The target was an aspartate/glutamate racemase family protein from Faecalibacterium prausnitzii.

Target sequence: MILACNTSHLFLPQIYKKVPEAKSAVINIIHSCVEQISKDNVKQVFLLGSEGTIESKVYQEALSEKGIICKVPQKEQYVLLRNCIEAVKQNKYSDEVKKSFQELMDEYDVPIILGCTELPILYEKYKDGIDVTVYDPLLIALKKLKEECENE

Starting minibinder sequence: KKKIKVPVVVEVIEAIFNGDEDGFNTVKFIIDKIIDILGDKYKDRIYEIFEITIDIAKEVKEERKDPDEEEIQELKIEAMIKIIKILLKL

Co-folded model of the target and the binder:
């Protein structure tokens, strides 16, 4: 079983062209996440993720197919988001990172997609002051995979 | 005869190509999360899959000296294909 993460989704068509049998072995974490959001009857979400993921429109297109409005960060917010992601990569957390993350999480009153693997780490670290619903695409996909393993 | 379905996380390939000295914190988080969700009985297999992923990604990254941005993307795709082909045989 092969999972495709957010950034690598852009490569999937090229991979499937060269290795067609991979298509049946790949779980698309973007589609898994959007399916769960749709099942929850959520109509709007705020997407946090890498600038490349947001600019690629992979989440926006999948959400639009389900009639779900996808809010994305403003230009000024990309600096805050980049600093949060880099803090996780470097394992260096500051009060400024905490404030930046809380500001992003408070921007809208809608559920948030944690659209890169670094953001759930910050969410777990700072969640005591955050009461918005979050979607973690990798977690959703892994729970579905676990259910398949247990049913075989 | 039950086959173990073990995930491959392509973001590991991205981390290796970015080359950060501490950039593997994301990789460690991904591995730990997979083990935590799937269970300890898959731990050795998960580590094996990630070792294969890391080794191939490093080998492919070193195929070209000072690659430009387009060449880096081509190398990432090549690494993904090699890894997928090996894992499909497993």
């Amino acid at each position: 079983m092969i999972l495709a993460c957010n950034t690598s989704h852009l490569f999937l068509p090229q991979i499937y062209k060269k290795v067609p049998e991979a298509k049946s072995a790949v779980i698309n974490i973007i589609h898994s996440c959007v399916e769960q959001i749709s099942k929850d009857n959520v109509k709007q979400v705020f997407l946090l993720g890498s600038e490349g993921t947001i600019e690629s429109k992979v989440y926006q297109e999948a959400l639009s197919e389900k009639g779900i409005i996808c809010k994305v960060p403003q230009k000024e917010q990309y600096v805050l988001l980049r600093n949060c992601i880099e803090a996780v990569k470097q394992n260096k957390y500051s009060d400024e990172v905490k404030k930046s993350f809380q500001e992003l999480m408070d921007e809208y009153d809608v559920p948030i997609i944690l659209g890169c693997t670094e953001l759930p780490i910050l969410y777990e670290k700072y969640k005591d002051g955050i009461d918005v619903t979050v979607y973690d695409p990798l977690l959703i996909a892994l729970k579905k995979l676990k259910e398949e393993c247990e049913n075989e | 005869k039950k086959k173990i379905k073990v995930p491959v996380v392509v973001e590991v390939i991205e981390a290796i190509f970015n080359g950060d000295e501490d950039g593997f914190n994301t990789v460690k988080f991904i591995i730990d999360k997979i083990i935590d969700i799937l269970g300890d009985k898959y731990k050795d297999r998960i580590y094996e899959i990630f070792e294969i992923t890391i080794d191939i990604a490093k080998e492919v990254k070193e195929e070209r000296k000072d690659p430009d941005e387009e060449e880096i993307q081509e190398l990432k795709i090549e690494a993904m294909i090699k890894i997928i082909k090996i894992l499909l045989k497993l």

All structures, and all verdicts on whether a swap strengthened, weakened or preserved binding, were computed rather than measured.

The first step paired N25E with I77L in the binder and was predicted to be neutral. N25, on helix 2, had hydrogen-bonded to the backbone of target K89, whereas the glutamate lay against target N91. On helix 4, L77 kept the contact with target F11 and added Q14, but binder I81 lost target I15. Gains and losses may have cancelled, and the starting design remained the reference, the best design so far.

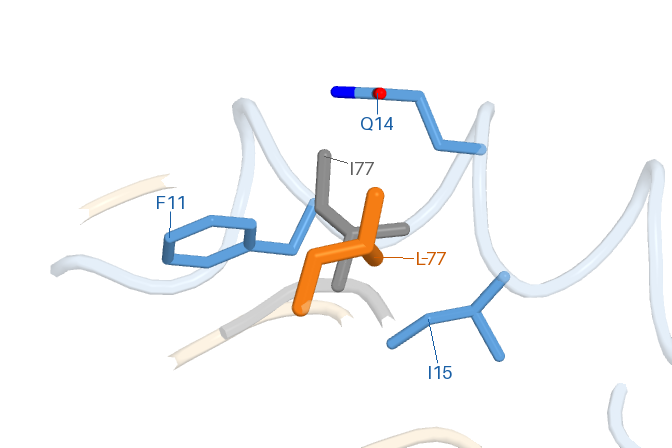
I77L beside target F11, Q14 and I15, with the old side chain gray, the new one orange and target residues blue. The close-ups each come from a single predicted structure, whose polar contacts are dashed; the description keeps to bonds found in a majority of the models.

Step 2, K85R on helix 4, was also predicted to be neutral. Arginine rested on target V19 just as lysine had, one long, positive side chain standing in for another. The swap was not kept.

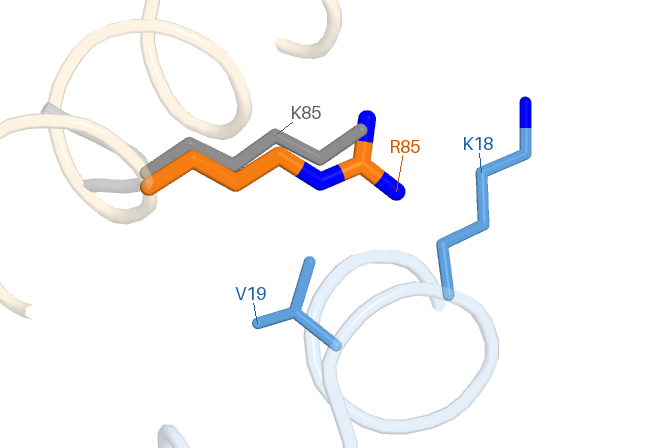
K85R with target K18 and V19.

For D22E and F29Y, both on helix 2, the prediction in step 3 was neutral. The longer E22 settled against target K89 and Q90, which aspartate had only grazed, and either ring at position 29 lay on target I121. Contacts near the target's N-terminus were both made and broken, and the reference was unchanged.

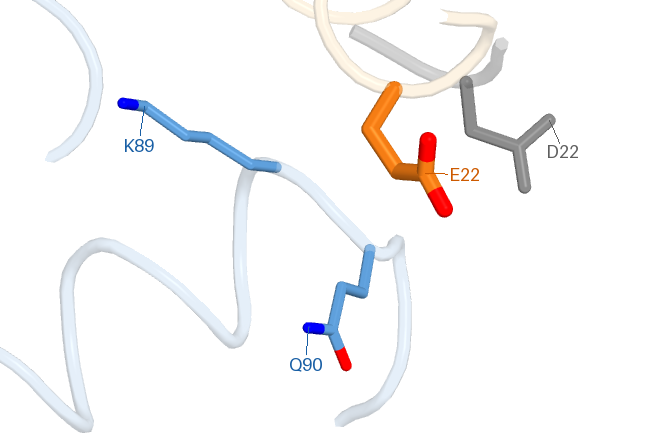
D22E with target K89 and Q90.

Step 4 combined V9A, E14K, Y42A and I81M and was predicted to be deleterious. In the reference, binder E14 had met target T7, binder I81 had met target I15 and K18, and the other two positions had made only glancing contact. The variant could not be placed reliably on the target, so no new contacts explained the loss, and it was discarded.

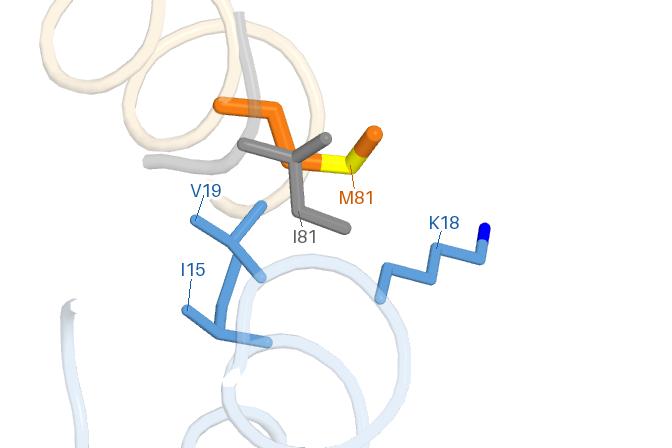
I81M with target I15, K18 and V19.

Together, K2V, K5W, E11H and F29W were predicted to be neutral in step 5. Replacing the lysines removed their contacts with target E152, including the salt bridge from position 5. Binder H11 preserved the hydrogen bond to target T117, and the broader W29 covered target P120 as well as I121. The salt bridge seemed dispensable in this company, but none of the swaps was retained.

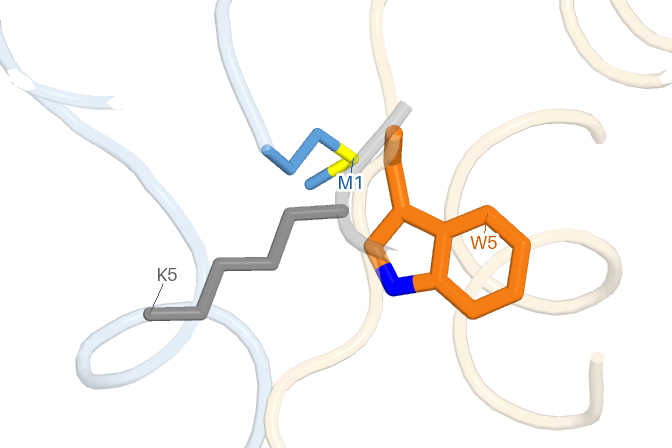
K5W near target M1, with the old binder laid onto the new pose.

Step 6 introduced K1S, K5I, V10L and I16L, a set predicted to be beneficial. On helix 1, V10 had touched target S8, while leucine extended to T7 and F11 as well. On the binder's strand, I5 gave up the salt bridge to target E152 and brushed target M1 and I2. Binder S1 scarcely reached the target, and position 16 made no lasting contact before or after. Fuller packing by L10 was a plausible contributor, though no swap was isolated. This design became the reference.

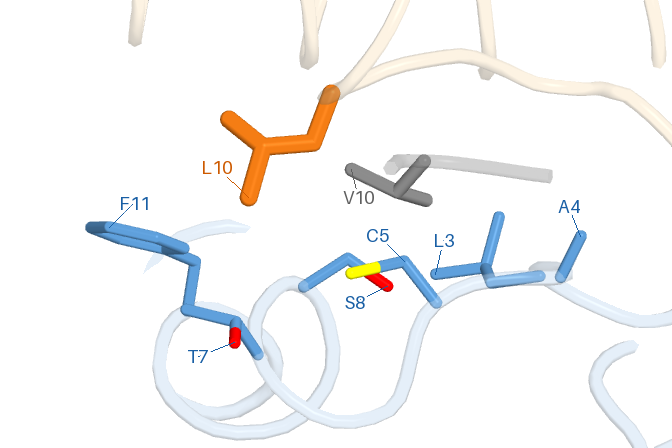
V10L among target L3, A4, C5, T7, S8 and F11.

F29M with L88Y, in step 7, was predicted to be deleterious. Methionine reached target V88 in addition to I121, while Y88 on helix 4 kept target E21 but traded M1 and A22 for A25. Losing a rigid ring at 29 or adding a bulky one at 88 could have been the cost. Both swaps were dropped.

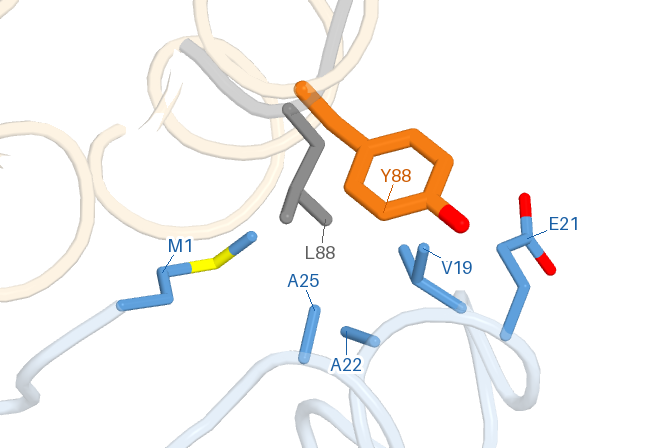
L88Y with target M1, V19, E21, A22 and A25.

In step 8, F29E, K33Q, K41A and L88N were together predicted to be strongly deleterious. No dependable binding mode emerged, leaving only the old contacts to reason from. Binder F29 had covered target I121, binder K33 had formed a salt bridge with target D136, and binder L88 had lain against target M1, E21 and A22. K41 had lacked a stable partner. Making two hydrophobic contacts polar while removing a charge pair probably took away too much, and the reference stood.

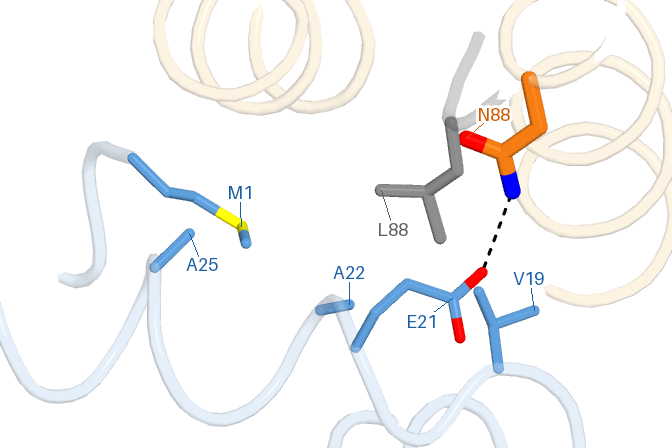
L88N with target M1, V19, E21, A22 and A25.

Step 9 brought K3L and I30T and was predicted to be beneficial. Binder K3 had only skimmed target E152, but leucine found a hydrophobic partner in target L145. On helix 2, threonine turned a packing contact with target T117 into a hydrogen bond. Elsewhere, the backbone of binder K2 paired with that of target M1, and binder E11 regained its hydrogen bond to T117. Each new side chain suited its partner, so either may have helped, and both entered the reference.

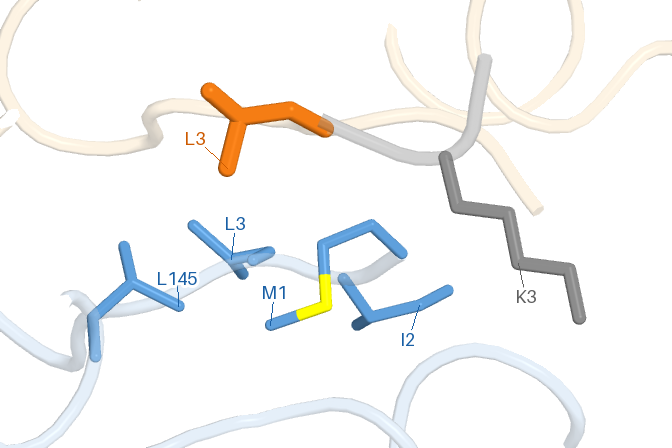
K3L near target M1, I2, L3 and L145, with the old binder laid onto the new pose.

Made alone in step 10, F29Y was predicted to be beneficial. Tyrosine preserved the ring's contacts with target V88 and I121 and added a hydrogen bond to the V88 backbone, the likely source of the gain. The same swap had been neutral in step 3, so its value may have depended on the intervening changes or been masked by D22E. It was carried into the new reference.

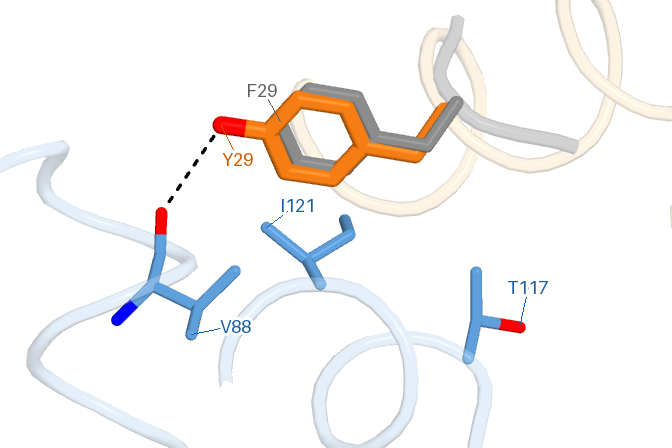
F29Y with target V88, T117 and I121.

Step 11, comprising L3R, I4V, T26I and K33L, was predicted to be strongly deleterious. On the binder's strand, R3 lost the packing against target L145, and V4 lacked the backbone hydrogen bonds that I4 had made to target M1 and L3. On helix 2, I26 could not hydrogen-bond to target E118, nor could L33 form the salt bridge to target D136. The binder shifted, perhaps because strand pairing and polar anchors were disturbed together, and the set was rejected.

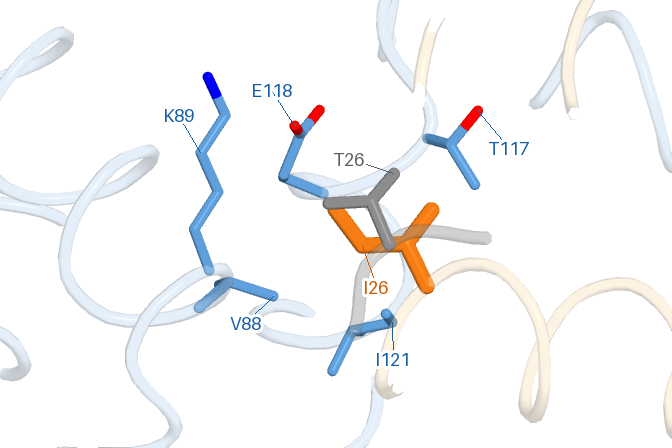
T26I among target V88, K89, T117, E118 and I121.

The lone swap in step 12, I5M, was predicted to be deleterious. Both side chains lay against target L3, and the small changes elsewhere did not explain the result. A beta-branched isoleucine may hold the strand in shape better than a flexible methionine. The reference kept I5.

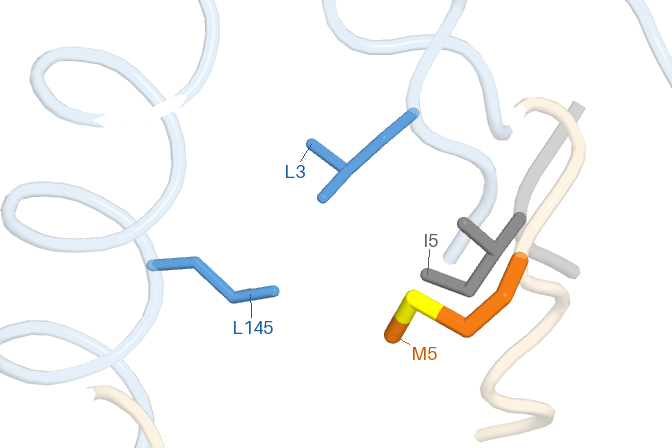
I5M with target L3 and L145.

For E11T, N25E, I37A and I77L, the prediction in step 13 was strongly deleterious. Binder positions 11 and 25 lost their hydrogen bonds to target T117 and K89. A37 still touched target L142 but no longer held L139 or K146, while L77 settled against target F11 and Q14. The binder moved, and its strand lost the backbone pairing with target M1. Extra packing on helix 4 apparently could not offset these losses, and nothing was carried forward.

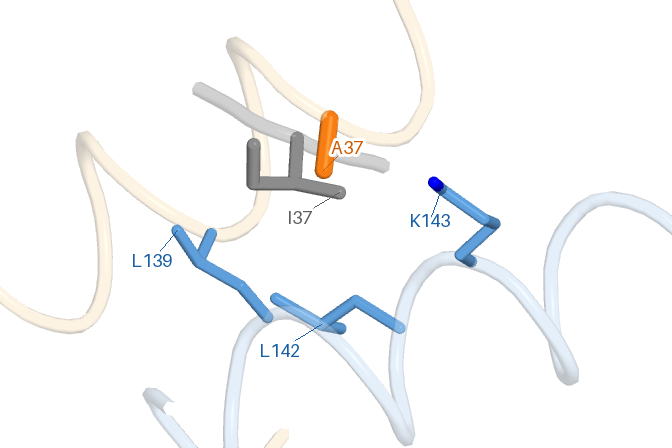
I37A with target L139, L142 and K143.

Step 14 joined E11P to N25E and was likewise predicted to be strongly deleterious. The hydrogen bonds to target T117 and K89 disappeared, and neither new residue found a steady partner. The binder again shifted and lost backbone bonds to the target's first strand. Proline may also have distorted helix 1, although its effect could not be separated from that of E25. The reference was unchanged.

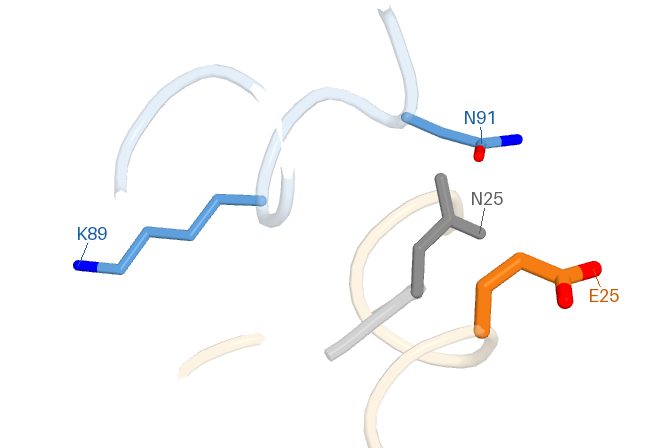
N25E with target K89 and N91.

I5R and N25E, in step 15, were predicted to be strongly deleterious. Where isoleucine had rested on target L3, arginine only brushed target M1 and L145, and E25 lost hold of target K89. The binder was displaced, its strand unpairing from M1. Lysine had occupied position 5 at the start, so any intolerance of charge there may have been specific to the more closely paired strand. The pair was discarded.

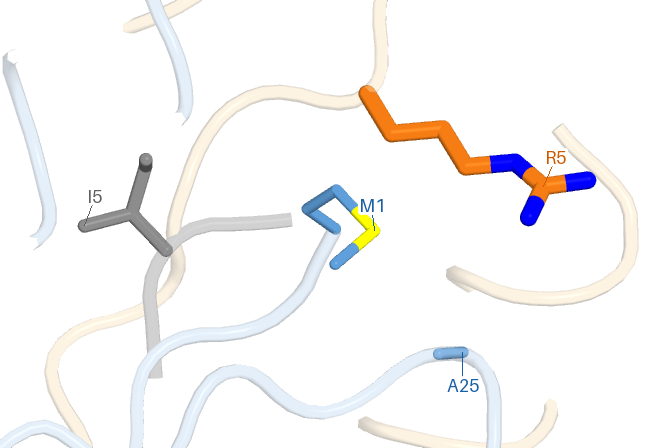
I5R near target M1 and A25, with the old binder laid onto the new pose.

Step 16 was I77L by itself, and it was predicted to be deleterious. Leucine engaged target F11 and Q14, where isoleucine had only grazed Q14, yet binder I5 lost target L3 and binder P7 lost target I29. As in the neutral first step, a local gain seemed to be paid for elsewhere, here at a higher price. I77 stayed.

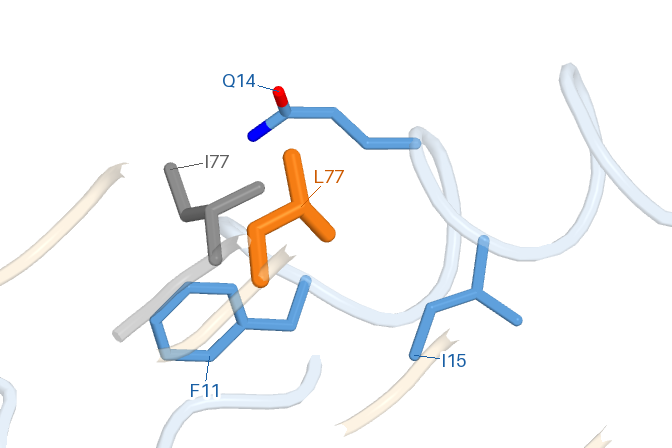
I77L with target F11, Q14 and I15.

In step 17, V6F with N25E was predicted to be strongly deleterious. F6, at the start of helix 1, kept the backbone hydrogen bond to target L3, but its packing moved from target L3 and A4 to I2, A4 and S8. Along helix 2, E25, Y29 and T30 lacked the former hydrogen bonds to target K89, V88 and T117, and the reference stood. N25E was a recurring suspect, since a carboxylate cannot donate a hydrogen bond as asparagine can. However, it was never made alone, and it had been tolerated in step 1.

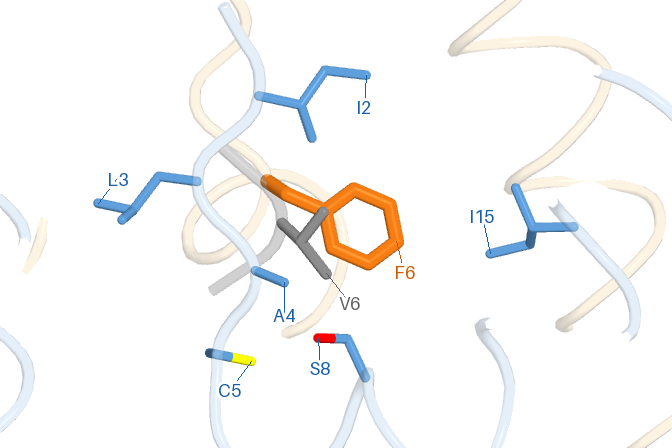
V6F among target I2, L3, A4, C5, S8 and I15.

The best design overall came from step 10. It carried K1S, K3L, K5I, V10L, I16L, F29Y and I30T, had a confidently modelled interface, and was predicted to bind far better than the starting design.

Final sequence: SKLIIVPVVLEVIEALFNGDEDGFNTVKYTIDKIIDILGDKYKDRIYEIFEITIDIAKEVKEERKDPDEEEIQELKIEAMIKIIKILLKL

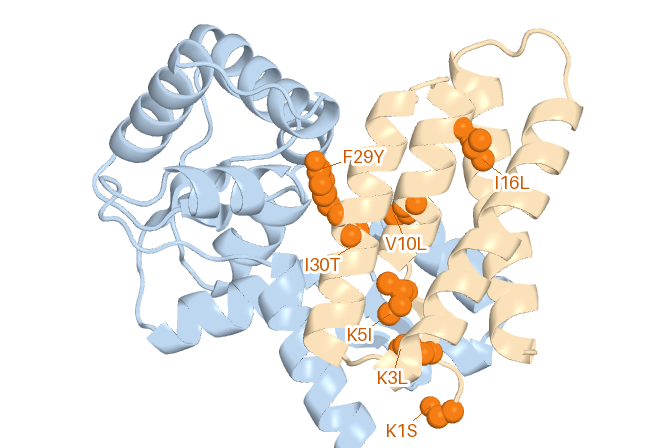
The whole final complex, with the target pale blue, the binder pale orange and side chains that differ from the start as orange spheres.

Against this target, the predictions favored a binder whose residues 2, 4 and 6 paired backbone to backbone with target M1 and L3. The preferred side chains there were aliphatic: leucine at 3 against target L145, isoleucine at 4 and 5, and valine at 6. Helix 1 added leucine at 10 and a hydrogen-bonding side chain at 11 for target T117.

Along helix 2, they favored polar groups with specific partners: N25 for the backbone of target K89, T26 for target E118, T30 for target T117 and K33 for target D136. Tyrosine at 29, the only gain traced to a single swap, supplied both a ring for target I121 and a hydroxyl for the backbone of target V88. Large hydrophobic side chains completed the interface, with binder I34, I37 and L38 covering target L139, L142 and L145, and binder M80, I84 and L88 meeting target F11, I15 and V19.

The predictions argued directly against methionine at 5 and leucine at 77 in the final design. Less certainly, because these swaps came in groups, they disfavored arginine in the strand, a bulky ring at 6 or 88, proline at 11, glutamate at 25, a nonaromatic residue at 29, alanine at 37, and loss of the hydroxyl at 26 or the charge at 33. Added packing was generally not favored when it came with a loss of strand pairing or of the hydrogen bonds along helix 2.